# Tuning an antibody Fv against a DUF222 domain-containing protein

The target is a DUF222 domain-containing protein from Mycobacteriaceae: MKSMSRLARHAHPASPTYLLTDRLHRERTVRVTADEITATVSTWLAPLEVQTPLVDELCRSIQDGAWSQAHAIADMLSLDVTVAA

The starting Fv, with heavy (HC) and light (LC) chains each numbered sequentially: VH: EVQLLESGGGLVQPGGSLRLSCAASGFTFSNYAMSWVRQAPGKGLEWVSSINYSGTLTYYADSVKGRFTISRDNSKNTLYLQMNSLRAEDTAVYYCARGKPETPKDYGKLPVWGQGTTVTVSS VL: QAVLTQPASLSASPGASASLTCTLRSGISVGGKNIYWYQQKPGSPPQYLLRYYDDEYKQQGSGVPSRFSGSKDASANAGILLISGLQSEDEADYYCMIYQSYVMVFGGGTKLTVL

The two are predicted to dock like this:
């Protein structure tokens, strides 16, 4: 079997990024990876005294590609989430 | 228009029991956690107990654990505090307080307290 | 160790300013908390004044004059209630409060005397 030369192959896609928008104050928008969602949202909710398992469920829904559920959870948390280009 | 009205206070001997009620009106009671806060004569404010919006989580100050039970009936917009094994140090004005909202949309709402009901534990 | 510490008393003159402190114990950062403030006059229930997290997240109670304001001193790990232009009716007990989960944690209160 001939060894393949190491051509410039497709690199694995970069980790997807998302745009999170805080609807409740200044329409704040940040770009995040999936791993950063929980910390970012938790930081936004701290001033409002909101602590909820929905934050982890949001992150899980996005990671699983369950966008109908992700948008429903985002609405409950007064957030927008979209896939970044 | 938002109101909390406590009732059920009175004079009771040590070891006795009382049940306090707090009638809520002017807001969606089932969207809010609720708390009992007391104030002994000449003393500061002391948190007693809290209950989440659905009644599934309850919290108690160490000084009342095992003796007091907080509950709510969302169909009647009413918060309760069952107080058993009462002691002289439980003598206080008891306030009903609307706690933190359970969603971000409600966090702009103001804290609401009742006028209080007096419990006196004395021989 | 008390979670919130307030000085027991404070005096200030009419027209001056009073700065009331509410210090959180080690292990709880003031930066992560809404600091709630209540005023209580003799014979009356406590009245909500305001809450302060930062300049973006703050709330004035209904009918509370703007001369009451909240802030924080991060180096002292403390919330601050500032009362400017002191009036005789500001003489009262002042309590701070924070939430730890569903628990309302009160400071011991400060008696403000205006003389």
């Amino acid at each position: 079997m001939k060894s393949m030369s190491r051509l410039a192959r497709h690199a694995h896609p970069a980790s997807p990024t998302y745009l999170l928008t805080d609807r409740l104050h200044r329409e704040r928008t940040v770009r995040v990876t999936a791993d950063e969602i929980t910390a970012t949202v938790s930081t936004w909710l701290a001033p409002l005294e909101v602590q909820t398992p929905l934050v982890d469920e949001l992150c899980r829904s996005i990671q699983d590609g369950a966008w109908s559920q992700a948008h429903a959870i985002a609405d409950m948390l007064s957030l927008d989430v979209t896939v970044a280009a | 228009e938002v109101q909390l009205l406590e009732s059920g206070g009175g004079l009771v001997q040590p070891g006795g029991s009382l049940r306090l009620s707090c009638a809520a009106s002017g807001f969606t009671f089932s969207n809010y956690a609720m708390s009992w806060v007391r104030q002994a004569p000449g003393k500061g404010l002391e948190w007693v107990s809290s209950i989440n919006y659905s009644g599934t989580l309850t919290y108690y100050a160490d000084s009342v654990k095992g003796r007091f039970t907080i509950s709510r009936d969302n169909s009647k917009n009413t918060l309760y505090l069952q107080m058993n094994s009462l002691r002289a140090e439980d003598t206080a004005v008891y306030y009903c307080a609307r706690g933190k909202p359970e969603t971000p949309k409600d966090y702009g709402k103001l804290p609401v307290w009742g006028q209080g009901t007096t419990v006196t534990v004395s021989s | 160790q008390a979670v919130l510490t307030q000085p027991a008393s404070l005096s200030a003159s009419p027209g001056a300013s009073a700065s009331l402190t509410c210090t959180l114990r080690s292990g709880i950062s003031v930066g992560g908390k809404n600091i709630y403030w209540y005023q209580q006059k003799p014979g009356s229930p406590p009245q909500y004044l305001l809450r302060y997290y930062d300049d973006e997240y703050k709330q004035q109670g209904s009918g509370v004059p703007s001369r009451f304001s909240g802030s924080k001193d991060a180096s002292a790990n403390a919330g601050i209630l500032l009362i400017s232009g002191l009036q005789s009716e500001d003489e009262a007990d002042y309590y701070c409060m924070i939430y730890q989960s569903y628990v309302m944690v009160f400071g011991g209160g400060t008696k403000l005397t205006v003389l």

Every structure here, and every verdict on whether a change strengthens, weakens or maintains binding, is computed rather than measured.

## The CDR-H3 tip and the LC loops

The first mutant combines HC Pro104Val, LC Asn34Ile and LC Tyr99Lys, and ranks far lower than the starting design. Originally, HC Pro104 rests against target Leu48, Val50 and Leu77, LC Asn34 hydrogen-bonds to the target's Glu49 and Pro47 backbone, and LC Tyr99 touches that same glutamate. Isoleucine cannot make side-chain hydrogen bonds, a plausible cost, but the mutant has no reliable pose to inspect. The start remains the template, meaning the best design so far, on which each mutant is built.

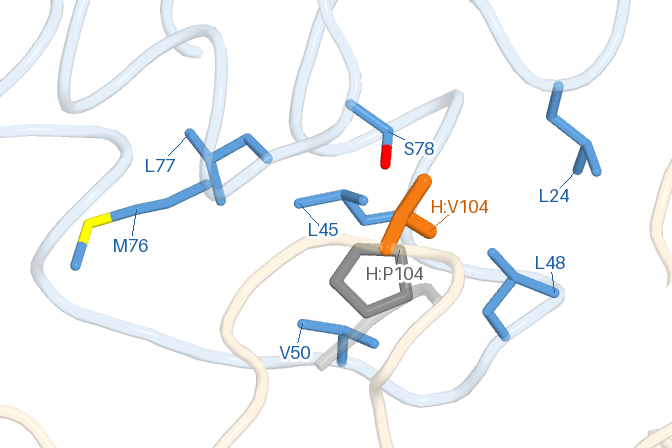
HC Pro104Val near target Leu48, Val50 and Leu77, with the old side chain gray, the new one orange and target residues blue. Only one of the repeated predictions is pictured each time, with dashes for its possible hydrogen bonds; the text follows the consensus of the predictions, so the two can differ.

HC Lys105Leu with LC Tyr99Ser gives a poorer predicted binder. The lysine only grazes target Ser78, while the tyrosine lies against target Glu49. Serine may be too small to replace that ring, though the model cannot place this mutant with any certainty.

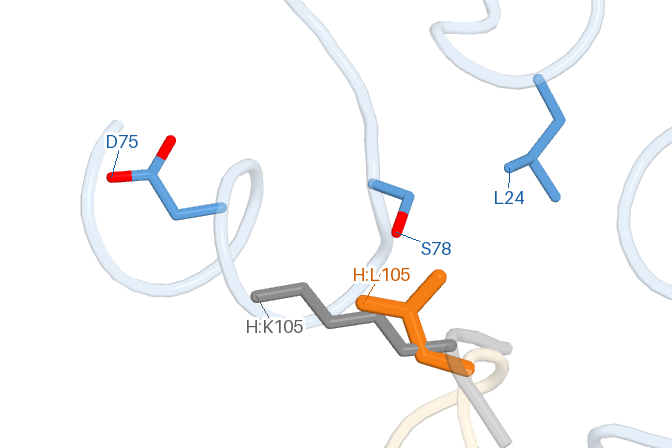
HC Lys105Leu beside target Leu24, Asp75 and Ser78.

Changing three tyrosines through LC Tyr36Phe, Tyr53Leu and Tyr57Ala is predicted to be very harmful. LC Tyr57 has the most to lose, since it hydrogen-bonds to target Asp22 and Arg28 and contacts His25, Pro47 and Leu48. LC Tyr53 also covers target Pro47, and LC Tyr36 skims target Glu49. No dependable complex emerges, possibly because the target proline loses its aromatic cover.

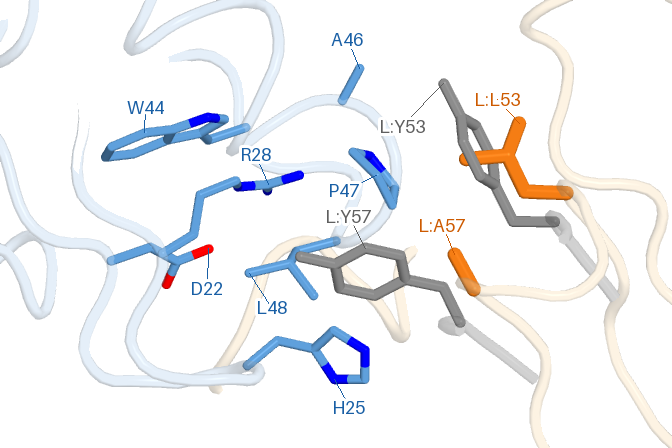
LC Tyr57Ala and Tyr53Leu, overlaid on the template's pose, with target Asp22, His25, Arg28 and Pro47.

HC Pro104Ser plus LC Tyr57Pro ranks much lower. The binding mode is unresolved, but both changes are chemically suspect: serine puts a polar group against the target's hydrophobic Leu48, Val50 and Leu77, while proline removes the tyrosine's ring and hydroxyl and constrains the CDR-L2 backbone.

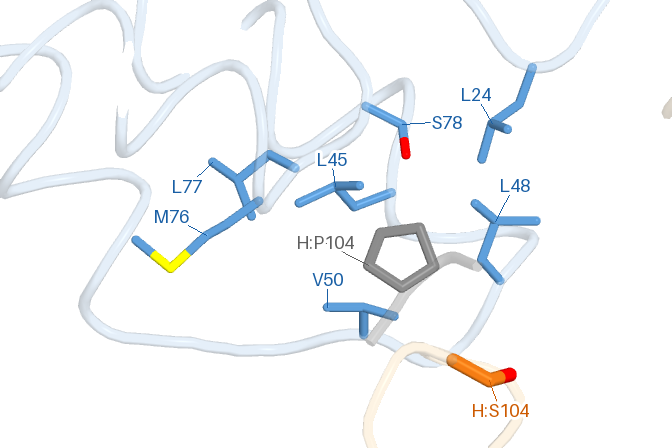
HC Pro104Ser, overlaid on the template's pose, among target Leu48, Val50 and Leu77.

## Along the target's Glu49 to Thr52 loop

Pairing HC Pro101Arg with HC Lys105Thr makes a better predicted binder, which becomes the template. HC Pro101 has no steady contact, whereas the arginine hydrogen-bonds to the target's Leu48 backbone, lies against Val50, and pairs its own backbone with those of Glu49 and Gln51. Proline lacks a backbone NH, so replacing it may permit this strand-like pairing. HC Thr105 stays peripheral, though its share is not isolated. Elsewhere, HC Lys100 gains a hydrogen bond to target Gln51, and HC Tyr53 reaches target Pro53.

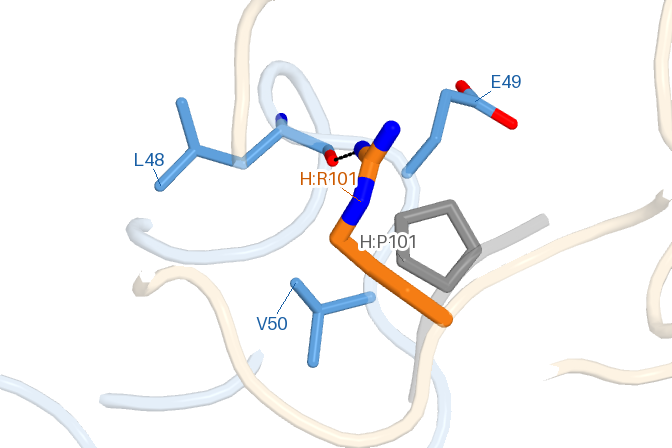
HC Pro101Arg with target Leu48, Glu49 and Val50, the old binder overlaid on the new pose.

Together, HC Lys100Pro and HC Glu102Ile are predicted to be very harmful. In the template, the lysine contacts target Glu49 and hydrogen-bonds to Gln51, and the backbone of HC Glu102 bonds to target Thr52. Isoleucine could keep a backbone bond, and without a trustworthy pose the contacts do not explain a drop this large.

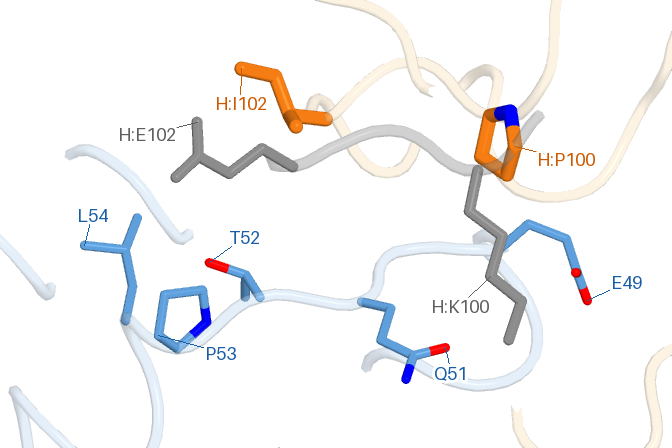
HC Glu102Ile and Lys100Pro, overlaid on the template's pose, along target Glu49, Gln51 and Thr52.

With LC Tyr99Ser as its partner instead, HC Lys100Pro again ranks far lower. Both original side chains lean on target Glu49, so shortening them together may leave it poorly enclosed. The new contacts are uncertain, and neither change can be blamed alone.

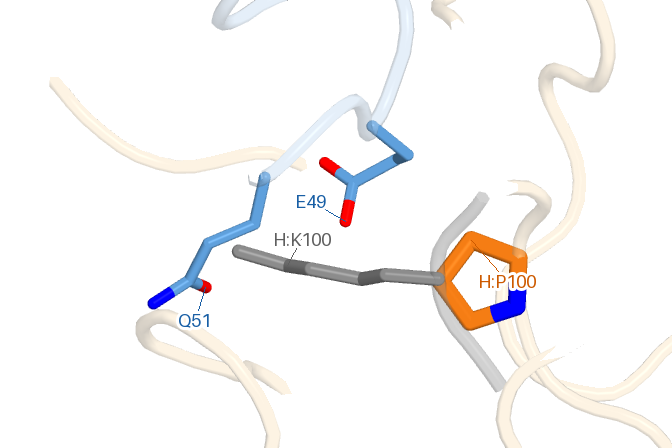
HC Lys100Pro, overlaid on the template's pose, beside target Glu49 and Gln51.

The mutant carrying HC Arg101Lys and LC Tyr36Trp is a much poorer predicted binder. Lysine retains contact with target Val50 and the backbone bond to Gln51, but loses the bonds to Leu48 and Glu49. Tryptophan still touches target Glu49, though its bulk may disturb the fit. HC Tyr53 also leaves target Pro53, and a new salt bridge from HC Lys100 to target Glu49 evidently does not compensate.

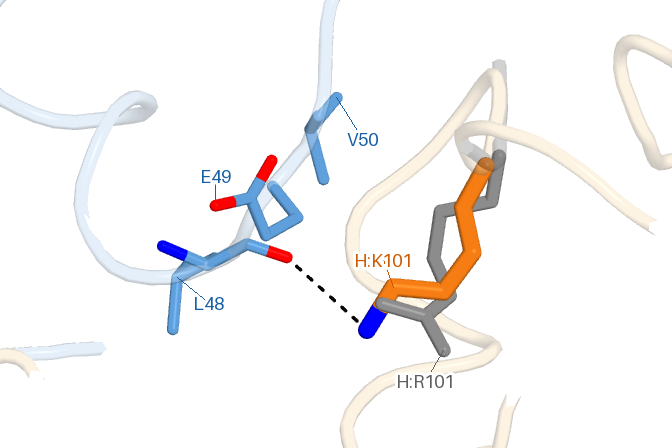
HC Arg101Lys next to target Leu48, Glu49 and Val50.

HC Tyr53Leu, HC Lys100Tyr and LC Asn34Met together rank far lower. They replace the ring against target Pro53, the lysine bonded to target Gln51, and the amide bonded to target Pro47 and Glu49. Methionine cannot reproduce that amide's hydrogen bonds, but with no convincing pose this is only one candidate cause.

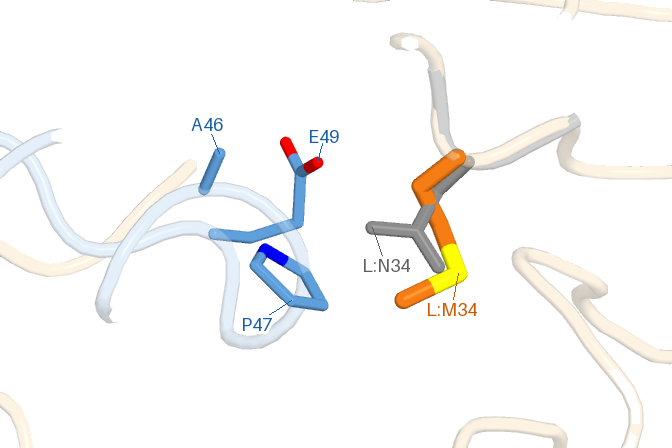
LC Asn34Met, overlaid on the template's pose, near target Ala46, Pro47 and Glu49.

Combining HC Glu102Ile with HC Gly108Lys is predicted to be helpful, and both changes join the template. Isoleucine keeps the backbone bond to target Thr52, and HC position 108 has no steady contact before or after. The gains appear nearby: HC Lys100 forms a salt bridge with target Glu49, HC Thr103 meets target Met76, and HC Tyr107 meets target Leu24. This suggests an indirect effect on the shape of CDR-H3.

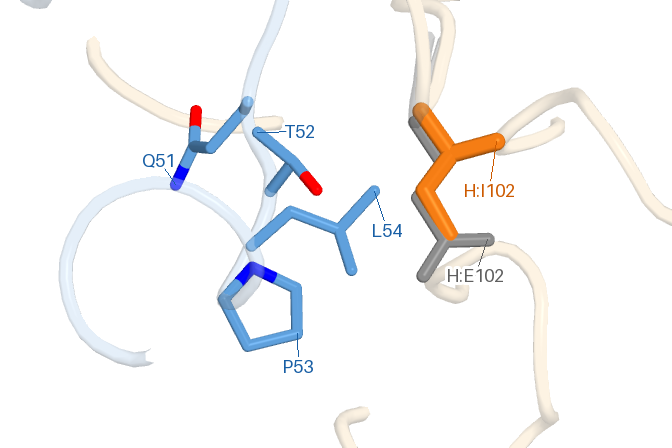
HC Glu102Ile alongside target Gln51, Thr52, Pro53 and Leu54.

## The target's Met76 and Leu77 patch and the CDR-H3 flanks

A far poorer predicted binder results from HC Thr103Ile, LC Tyr36Met and LC Tyr53Gly. Isoleucine only brushes target Met76, where threonine sits snugly. Methionine loses the hydrogen bond that LC Tyr36 makes to target Glu49 in this template, and glycine gives up the contact with target Pro47. The HC Lys100 salt bridge goes too, so a looser hold on target Glu49 probably contributes.

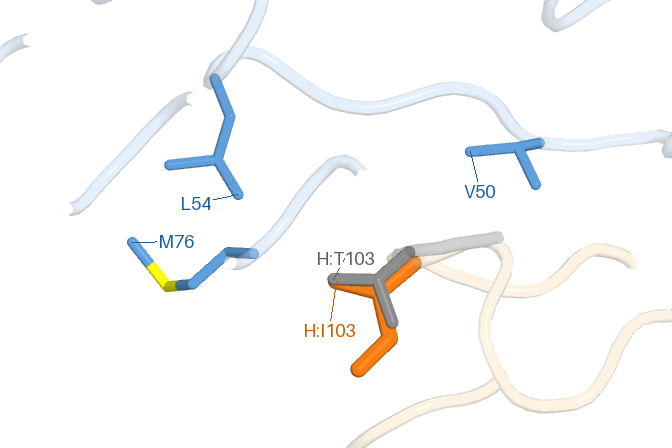
HC Thr103Ile facing target Val50, Leu54 and Met76.

HC Leu57Ser with HC Pro104Gly ranks much lower. The leucine has no lasting target contact, but the proline now nestles among target Leu24, Leu45, Val50 and Leu77. Glycine offers neither its nonpolar surface nor its rigidity, making it the likelier culprit, although no reliable pose confirms this.

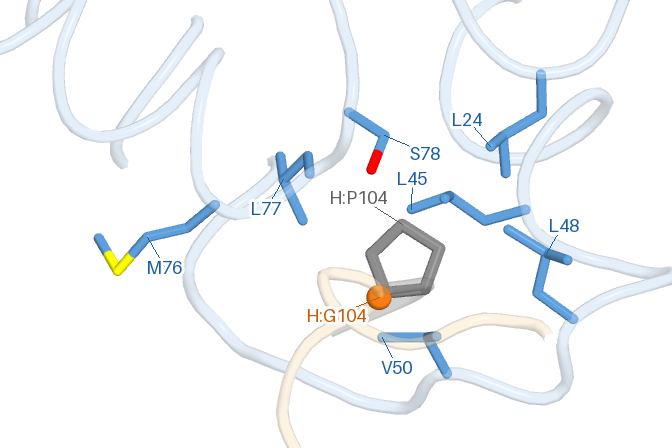
HC Pro104Gly amid target Leu24, Leu45, Val50 and Leu77.

Introducing two leucines, HC Tyr53Leu and HC Thr103Leu, is predicted to be harmful. The first loses target Pro53 and merely skims Gln51, and the second has only glancing contact with target Val50 and Met76. Hydrogen bonds from HC Ile102 to target Thr52 and from LC Glu56 to target His25 also disappear. Fit seems to matter more here than added hydrophobicity.

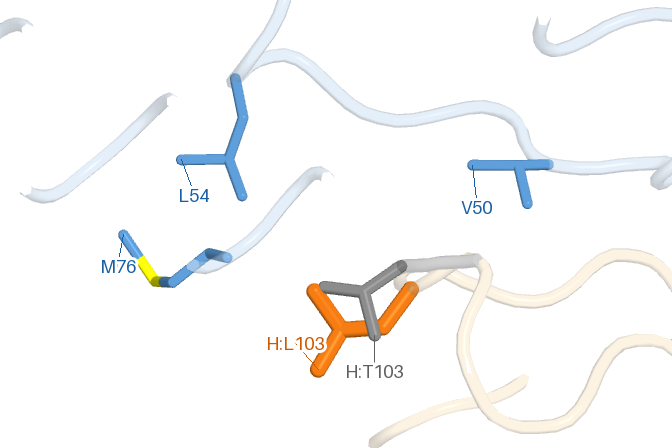
HC Thr103Leu with target Val50, Leu54 and Met76.

The combination of HC Ile102Leu, HC Tyr107Phe and LC Tyr57Leu ranks lower. HC Leu102 keeps its backbone bond and even adds contact with target Thr52 and Leu54. However, HC Phe107 loses target Leu24, LC Leu57 loses target Leu48, and LC Glu56 lets go of target His25. Those losses appear to outweigh the local gain.

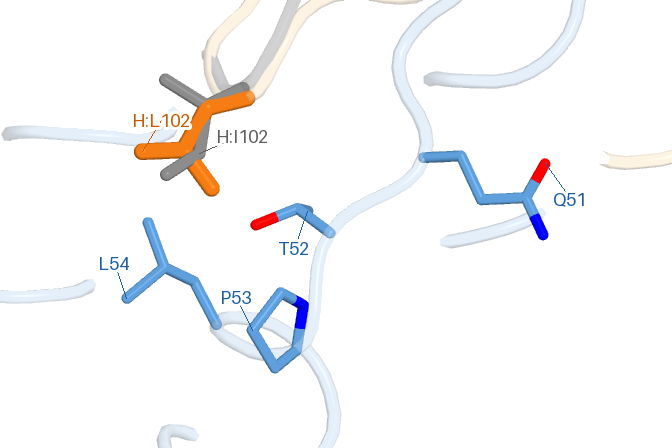
HC Ile102Leu near target Gln51, Thr52 and Leu54.

HC Lys100Pro, HC Leu110Asp and LC Asp54Ser yield a better predicted binder, and all three are kept. Proline still lies against target Glu49 and Gln51 but gives up the lysine's salt bridge and hydrogen bond. The other two positions make no steady contact before or after. LC Tyr53 gains target Ala46, while HC Arg101 loses target Leu48 and Val50, and HC Tyr107 loses target Leu24. These contacts do not explain the improvement. Since the same proline appears in two much lower-ranked mutants, its effect may depend on the surrounding sequence.

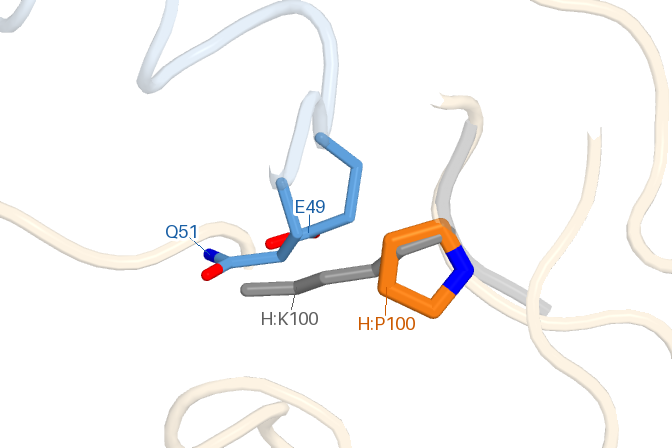
HC Lys100Pro against target Glu49 and Gln51.

## The interface as a whole

The best design ranks far higher than the start and has a confidently modelled interface. It carries HC Lys100Pro, Pro101Arg, Glu102Ile, Lys105Thr, Gly108Lys and Leu110Asp, plus LC Asp54Ser: VH: EVQLLESGGGLVQPGGSLRLSCAASGFTFSNYAMSWVRQAPGKGLEWVSSINYSGTLTYYADSVKGRFTISRDNSKNTLYLQMNSLRAEDTAVYYCARGPRITPTDYKKDPVWGQGTTVTVSS VL: QAVLTQPASLSASPGASASLTCTLRSGISVGGKNIYWYQQKPGSPPQYLLRYYSDEYKQQGSGVPSRFSGSKDASANAGILLISGLQSEDEADYYCMIYQSYVMVFGGGTKLTVL

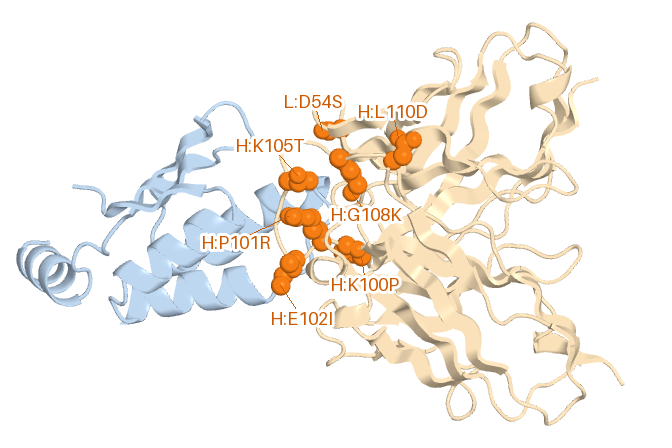
The final complex, with the target pale blue, the binder pale orange and side chains that differ from the start as orange spheres.

The predictions favor a CDR-H3 whose backbone hydrogen-bonds along target Glu49 to Thr52, here through HC Arg101 and Ile102. HC position 100 needs to lie against target Glu49 and Gln51, but need not be charged in every setting. Further along, compact side chains are preferred: HC Thr103 against target Met76, and rigid, nonpolar HC Pro104 among target Leu24, Leu45, Val50 and Leu77.

They also favor hydrogen-bonding partners for target Glu49, namely LC Asn34 and Tyr36, with the ring of LC Tyr99 alongside. Aromatic rings suit the target's prolines, with LC Tyr53 and Tyr57 on target Pro47 and HC Tyr53 on target Pro53. LC Tyr57 additionally bonds to target His25 and Arg28.

The changes to avoid, by these predictions, are replacing those tyrosines or HC Pro104, making LC Asn34 hydrophobic, and enlarging HC Thr103. Every mutant carries several changes, so each of these preferences is an inference from combinations.